The target is a T9SS type A sorting domain-containing protein from Flavobacterium.

Target sequence: MLFPNPASDDLNIEIESDIKQMVIYNEQGQQVFLGTQKKENISCLNNGVYTIKIEDEQGEIRTTKFLKK

Starting nanobody (VHH) sequence: QVQLVESGGGLVQAGGSLRLSCAASGRTSRIAAMGWFRRAPGKEREFVATISWSSGRTFYTDSVKGRFTISRDHAKNTVSLQMNSLRPEDTAVYYCAAAEIFFGGYEPEFYQYWGQGTRVTVSA

Computed backbone of the complex, before any changes:
Amino acid sequence: MLFPNPASDDLNIEIESDIKQMVIYNEQGQQVFLGTQKKENISCLNNGVYTIKIEDEQGEIRTTKFLKK
Amino acid sequence: QVQLVESGGGLVQAGGSLRLSCAASGRTSRIAAMGWFRRAPGKEREFVATISWSSGRTFYTDSVKGRFTISRDHAKNTVSLQMNSLRPEDTAVYYCAAAEIFFGGYEPEFYQYWGQGTRVTVSA
């Protein structure tokens, strides 16, 4: 079963709001990446399933999972 | 907090065309992508097409490529699906969906907002 939201070495977030902060967590819930931009290089992450949390400049929080390949 | 209303469904002969429309209202600033899913009788909901709200990039399931065109009207907060060369297997309830975070996902769980659906029937 393929996991949804696949990603490679570049994560390209398609969102109109400006991003204040984005955080990526591994399956253990540990923070493994911190960024502030809509395009980030995530080649440092091993392949696997991650959770991304995005805070925009208005303080709104959005969260989803993705698969790093 | 986002409401989606579909229109444009109906009965059409195979080989014909139909245009679906979906209007978004409410907190539309949270929309990152809008698209279409469909559910045929006895089947699970499947991805049809989506368009990124910021970039306009389009994504299609293989069976509709070359026949369906998704487009957006950013000013009216609407998305449309032009369906050409319709086949009986396109018969389904078509649902408009919207996602708050988008980087190419095709799965229903990435879409937080859903319309009530509009029925498309394609007769032989």

All structures and outcomes are computed predictions, with no laboratory measurement behind them.

## Trial 1

Swapped into the starting nanobody, the first template, Ser54Thr+Ile101Met impairs predicted binding. The mutations add a methyl group in CDR2 and replace a branched CDR3 side chain with a flexible one. Neither design docks reliably, so contacts cannot explain the result.

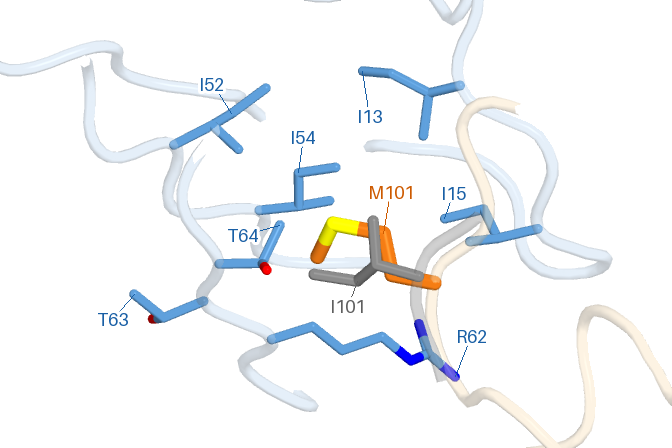
Ile101Met, old side chain gray and new orange, with target residues including Ile15, Ile54 and Thr64 in blue. Dashes in these pictures mark polar contacts in a single prediction; only those that persist from model to model count as bonds in the text.

## Trial 2

With Ser55His on the binder, predicted binding is down against the template. A small CDR2 hydroxyl gives way to a bulkier imidazole ring, but the binder's placement remains too uncertain to suggest a cause.

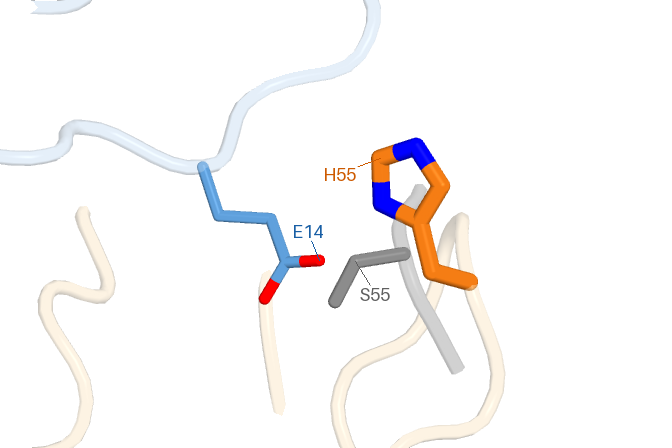
Ser55His with target Glu14.

## Trial 3

The computed effect of Arg30Ser+Phe103Ile is to reduce binding. CDR1 loses a positive charge and CDR3 an aromatic ring. There is still no dependable complex, and the two effects cannot be separated.

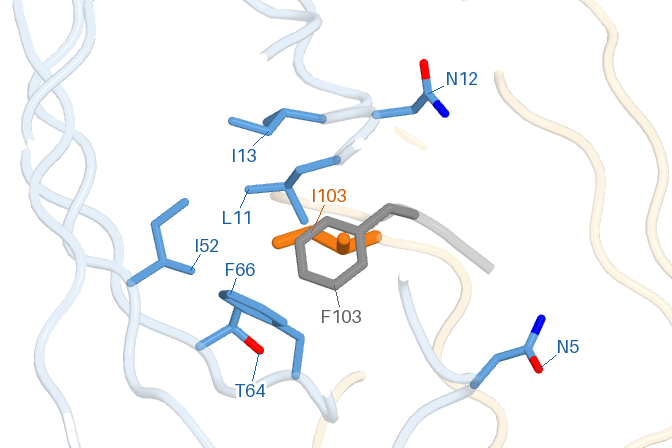
Phe103Ile with target Leu11, Ile13 and Phe66.

## Trial 4

When Phe103Ile+Tyr106Asn is introduced, predicted binding improves, and the variant becomes the template. A defined complex now emerges: binder Ile103 rests against target Leu11, Ile13 and Phe66, and binder Asn106 against target Phe3. A branched aliphatic side chain plausibly suits that hydrophobic patch. However, Phe103Ile also features in the losing pair of trial 3, and neither mutation can take sole credit.

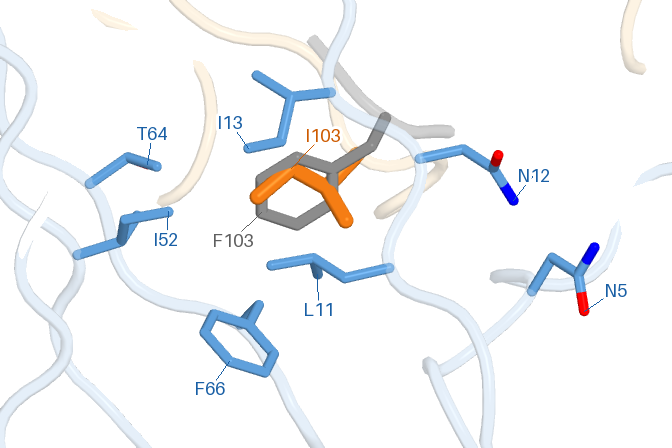
Phe103Ile with target Leu11, Ile13, Ile52 and Phe66.

## Trial 5

The Phe110Glu variant is predicted to bind more tightly than the template and replaces it. In CDR3, Phe110 lies against target Lys65, whereas Glu110 makes a backbone hydrogen bond to target Thr64. Binder Phe47 also loses contact with target Leu2. An acid may be welcome near the lysine, although the backbone bond suggests that the loop's position matters too.

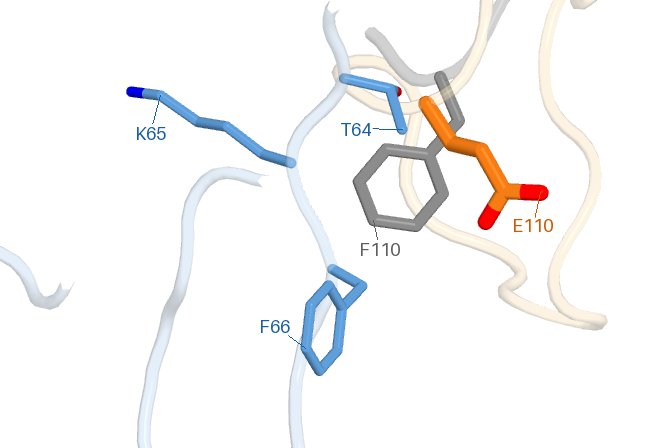
Phe110Glu with target Thr64, Lys65 and Phe66.

## Trial 6

Ser52Lys+Phe102Lys makes for a far worse predicted binder. In the template, both positions engage target Glu14: Ser52 in CDR2 by a hydrogen bond, and Phe102 in CDR3 by packing and a bond between backbones. The variant has no reliable placement. Lysine complements glutamate in charge, but may be too long or flexible to preserve this close arrangement.

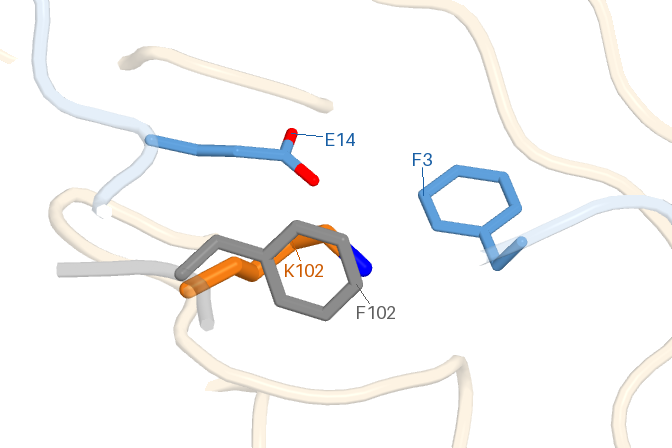
Phe102Lys with target Phe3 and Glu14.

## Trial 7

Swapped into the template, Glu100Asp impairs modelled binding. Glu100 in CDR3 leans on target Arg62, and the shorter aspartate keeps that contact and its charge while adding a backbone hydrogen bond. These contacts do not account for the decline.

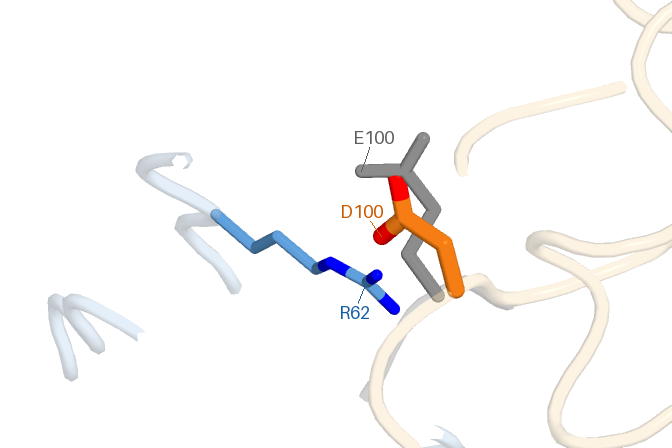
Glu100Asp with target Arg62.

## Trial 8

With Phe59Val on the binder, predicted binding is up, and the mutation is carried forward. Neither side chain at this CDR2 position contacts the target consistently. Elsewhere, binder Ser54 gains a hydrogen bond to target Glu16, while binder Ile103 loses contact with target Ile13. The benefit is probably indirect, perhaps because removing the ring lets the loops settle differently.

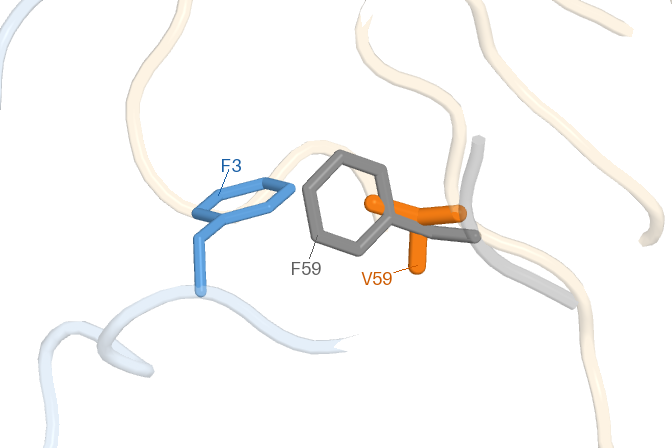
Phe59Val with target Phe3.

## Trial 9

The expected effect of Arg57Ile+Phe102Asn is to reduce binding. Arg57 in CDR2 forms a salt bridge with target Glu14, whereas isoleucine makes no lasting contact. Binder Asn102 keeps the backbone bond to Glu14 but trades ring packing for another hydrogen bond, and binder Ser54 releases target Glu16. The new polar contact apparently cannot offset these losses, though each mutation's share is unknown.

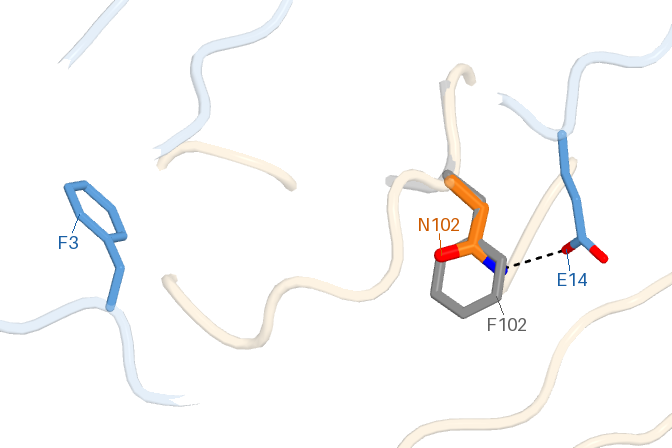
Phe102Asn with target Phe3 and Glu14.

## Trial 10

When Asn106Tyr is introduced, predicted binding is weakened. Asn106 in CDR3 has no persistent partner in this template, and the restored tyrosine reaches target Asn5. The bond from binder Ser54 to target Glu16 disappears, so accommodating the ring here may cost more than its contact returns.

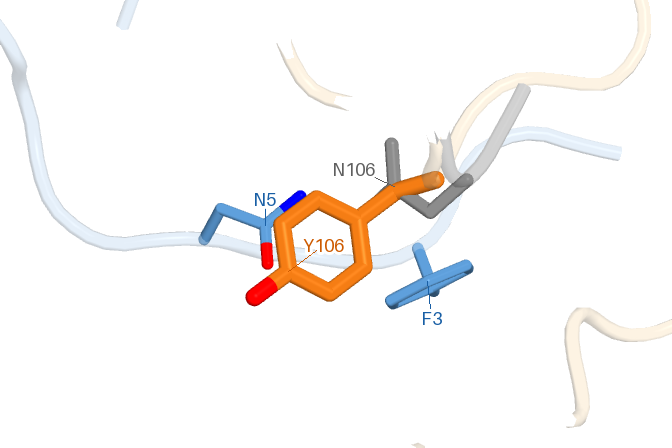
Asn106Tyr with target Phe3 and Asn5.

## Trial 11

The Phe102Glu variant is predicted to bind far less tightly than the template. Binder Phe102 lies against target Glu14 and pairs with its backbone, but with glutamate the complex is no longer well defined. Lost aromatic packing and repulsion between the acids are both plausible causes. Every polar replacement tried here, alone or paired, has accompanied a decline.

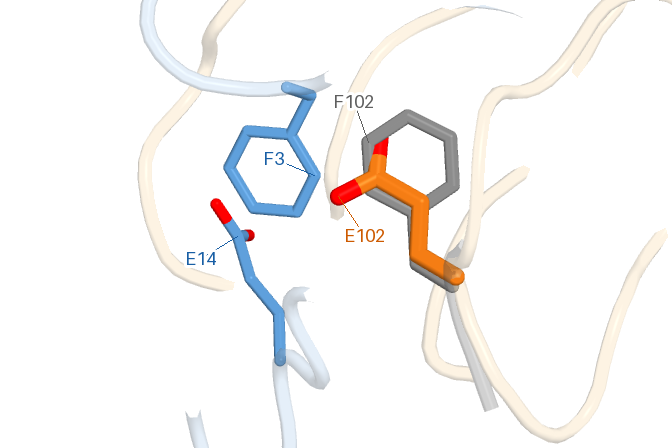
Phe102Glu with target Phe3 and Glu14.

## Trial 12

Arg30Ser makes for a far worse predicted binder. Arg30 in CDR1 forms a salt bridge with target Glu60, hydrogen-bonds to the backbone of target Ile61 and lies along target Arg62 despite their like charges. Serine only grazes Arg62, and binder Ser54 loses its bond to target Glu16. Serine seems to lack both the reach and the charge for this site.

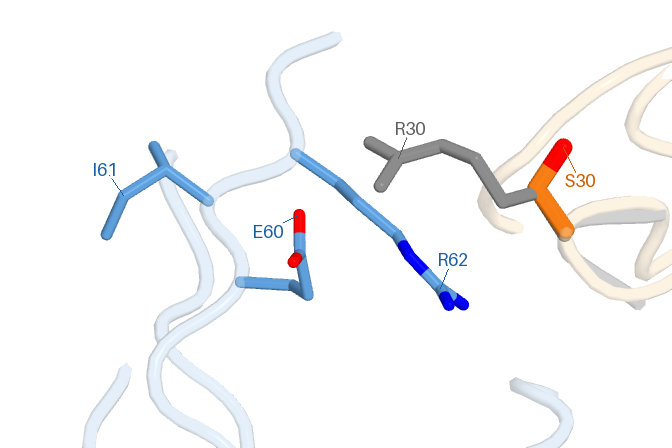
Arg30Ser with target Glu60, Ile61 and Arg62.

## Trial 13

Swapped into the template, Arg30Gly severely impairs predicted binding. Like serine, glycine gives up target Glu60 and Ile61 and scarcely reaches Arg62, and the bond from binder Ser54 is again lost. Binder Ile103 gains contact with target Ile52, which apparently cannot compensate for the missing arginine.

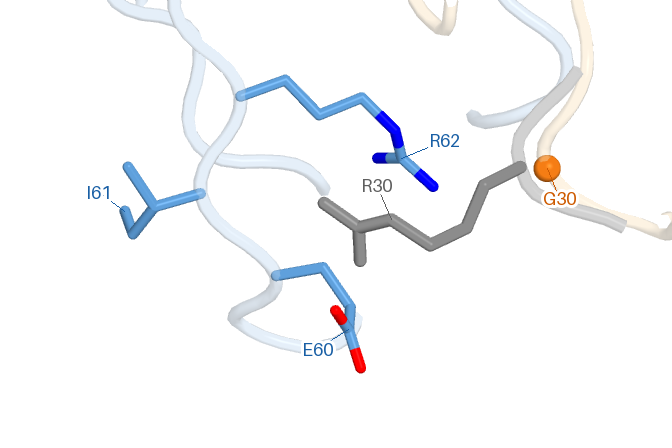
Arg30Gly with target Glu60, Ile61 and Arg62.

## Trial 14

With Arg57Tyr+Ile101Thr on the binder, predicted binding is sharply down. In the template, Arg57 pairs with target Glu14, and Ile101 nestles against target Ile54, Arg62, Thr63 and Thr64. The variant cannot be placed with confidence. Tyrosine removes a complementary charge and threonine shrinks a hydrophobic surface, so either or both could be responsible.

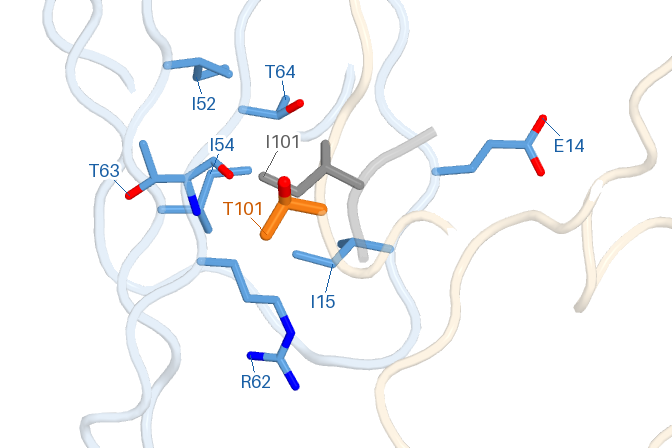
Ile101Thr laid onto the template's pose, with target Ile54, Arg62, Thr63 and Thr64.

## Trial 15

The computed effect of Asn106Tyr+Glu107Leu is to boost binding greatly, and the variant becomes the template. In CDR3, Glu107 only brushes target Leu67, whereas Leu107 settles against target Val49, Lys65, Phe66 and Leu67. Binder Tyr106, replacing the unengaged asparagine, now meets target Leu67 and Lys69.

Hydrophobic contact also spreads, with binder Ile101 reaching target Ile15 and binder Ile103 reaching target Ile13 and Ile52. This seems to outweigh the loss of hydrogen bonds from binder Arg30 and Ser54 to target Ile61 and Glu16, respectively, and of packing between binder Glu100 and target Arg62. Because Asn106Tyr alone is unfavorable on the same template in trial 10, the gain appears to depend on Leu107, possibly in cooperation with the tyrosine.

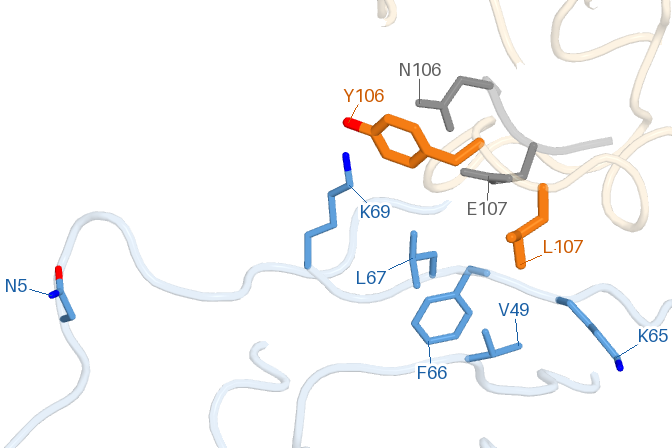
Asn106Tyr+Glu107Leu with target Val49, Lys65, Phe66, Leu67 and Lys69.

## Trial 16

When Ile101Leu is introduced, predicted binding is greatly weakened. Both isomers touch target Ile15, Ile54, Arg62 and Thr64, so their partners do not explain the loss. Elsewhere, binder Arg30 and Glu110 lose their packing against target Arg62 and Lys65, respectively, while binder Glu109 gains a backbone hydrogen bond to target Thr64. Moving the side-chain branch may shift how the loop sits.

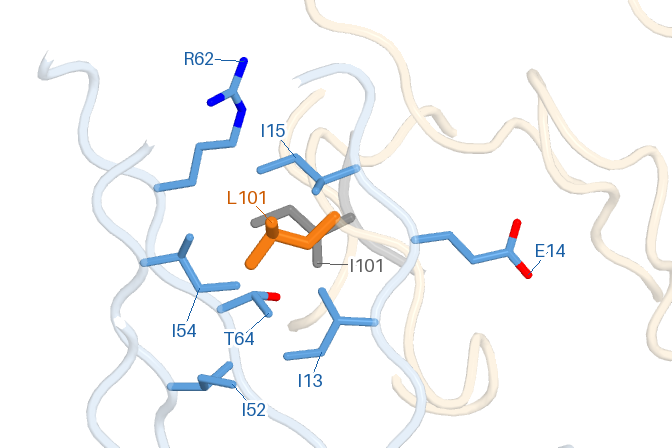
Ile101Leu with target Ile15, Ile54, Arg62 and Thr64.

## Trial 17

The Ala32His+Ile103Met variant is expected to bind far less tightly than the template. Ala32 in CDR1 lies just within reach of target Glu14, and binder Ile103 fits among target Leu11, Ile13, Ile52 and Phe66. No dependable complex remains after mutation. Histidine may crowd the interface, or flexible methionine may fit the patch poorly; the trial cannot distinguish these.

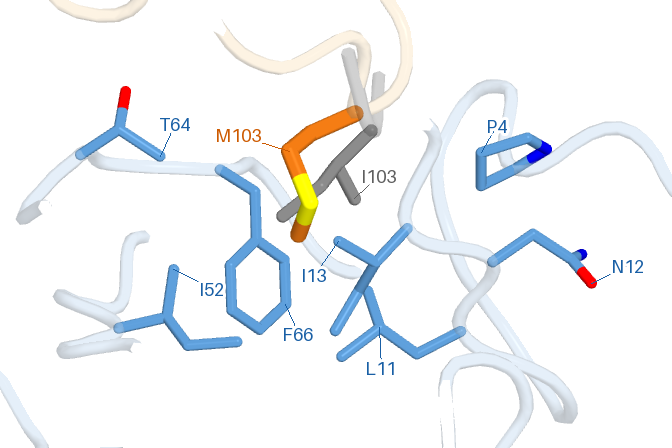
Ile103Met with target Leu11, Ile13, Ile52 and Phe66.

## Trial 18

Ser55Thr+Glu100Ser makes for a worse predicted binder. Ser55 in CDR2 hydrogen-bonds to target Glu14, which threonine hardly touches despite retaining a hydroxyl. Binder position 100 is peripheral with either residue, and binder Arg30 gains a salt bridge to target Glu16. The lost hydrogen bond is a plausible cause, though neither mutation is tested alone.

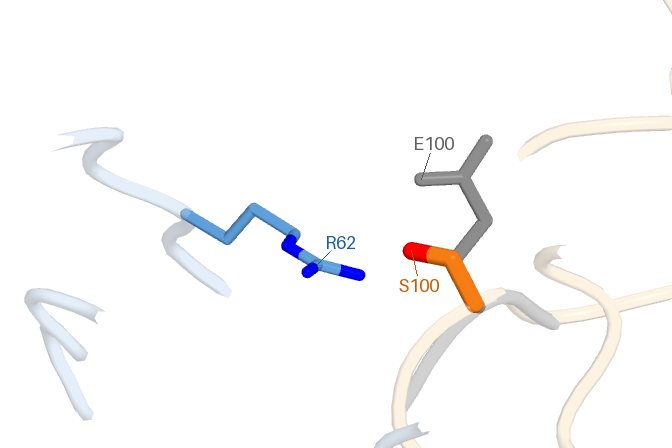
Glu100Ser with target Arg62.

## Trial 19

Swapped into the template, Arg30Ile impairs predicted binding. The salt bridge to target Glu60 and the packing against target Arg62 give way to a glancing contact with target Glu16. As with serine and glycine, the result suggests that this position needs a long, positively charged side chain.

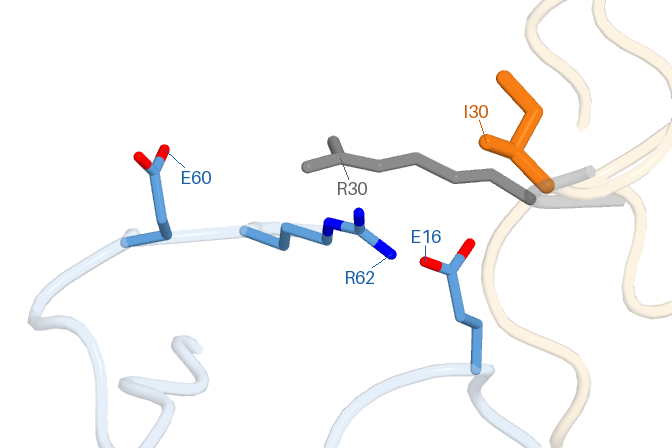
Arg30Ile with target Glu16, Glu60 and Arg62.

## Final design and target preferences

The best design is the template from trial 15, which carries Phe59Val+Phe103Ile+Glu107Leu+Phe110Glu, with position 106 back to its original tyrosine. It has a confidently modelled interface and is predicted to bind far better than the starting nanobody.

Final sequence: QVQLVESGGGLVQAGGSLRLSCAASGRTSRIAAMGWFRRAPGKEREFVATISWSSGRTVYTDSVKGRFTISRDHAKNTVSLQMNSLRPEDTAVYYCAAAEIFIGGYLPEEYQYWGQGTRVTVSA

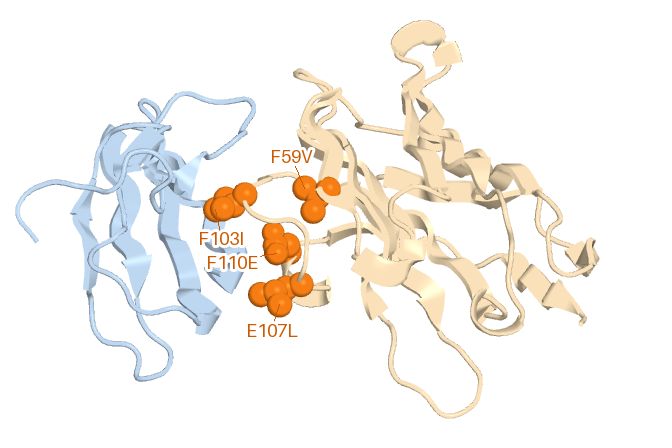
The final complex, target pale blue and binder pale orange, with side chains that differ from the start as orange spheres.

The predictions favor a hydrophobic CDR3 laid against the target's strands. Binder Ile101 covers target Ile15 and Ile54, binder Ile103 covers target Leu11, Ile13, Ile52 and Phe66, and binder Leu107, with Tyr106 alongside, extends the contact to target Val49 and Leu67. Shape appears to matter, since even leucine is disfavored at 101. Valine at binder position 59 and glutamate at 110 are each preferred to phenylalanine.

The favored polar contacts center on the target's acids. Binder Ser52, Ser55 and Arg57 offer target Glu14 small hydroxyls and a positive charge, while binder Phe102 supplies ring packing and backbone pairing. Binder Arg30 reaches target Glu60. The predictions argue against uncharged replacements at binder position 30, an acid at 102 and aspartate at 100. Less certainly, because the evidence comes from paired mutations, they also discourage enlarging the serines or removing the arginine that hold target Glu14.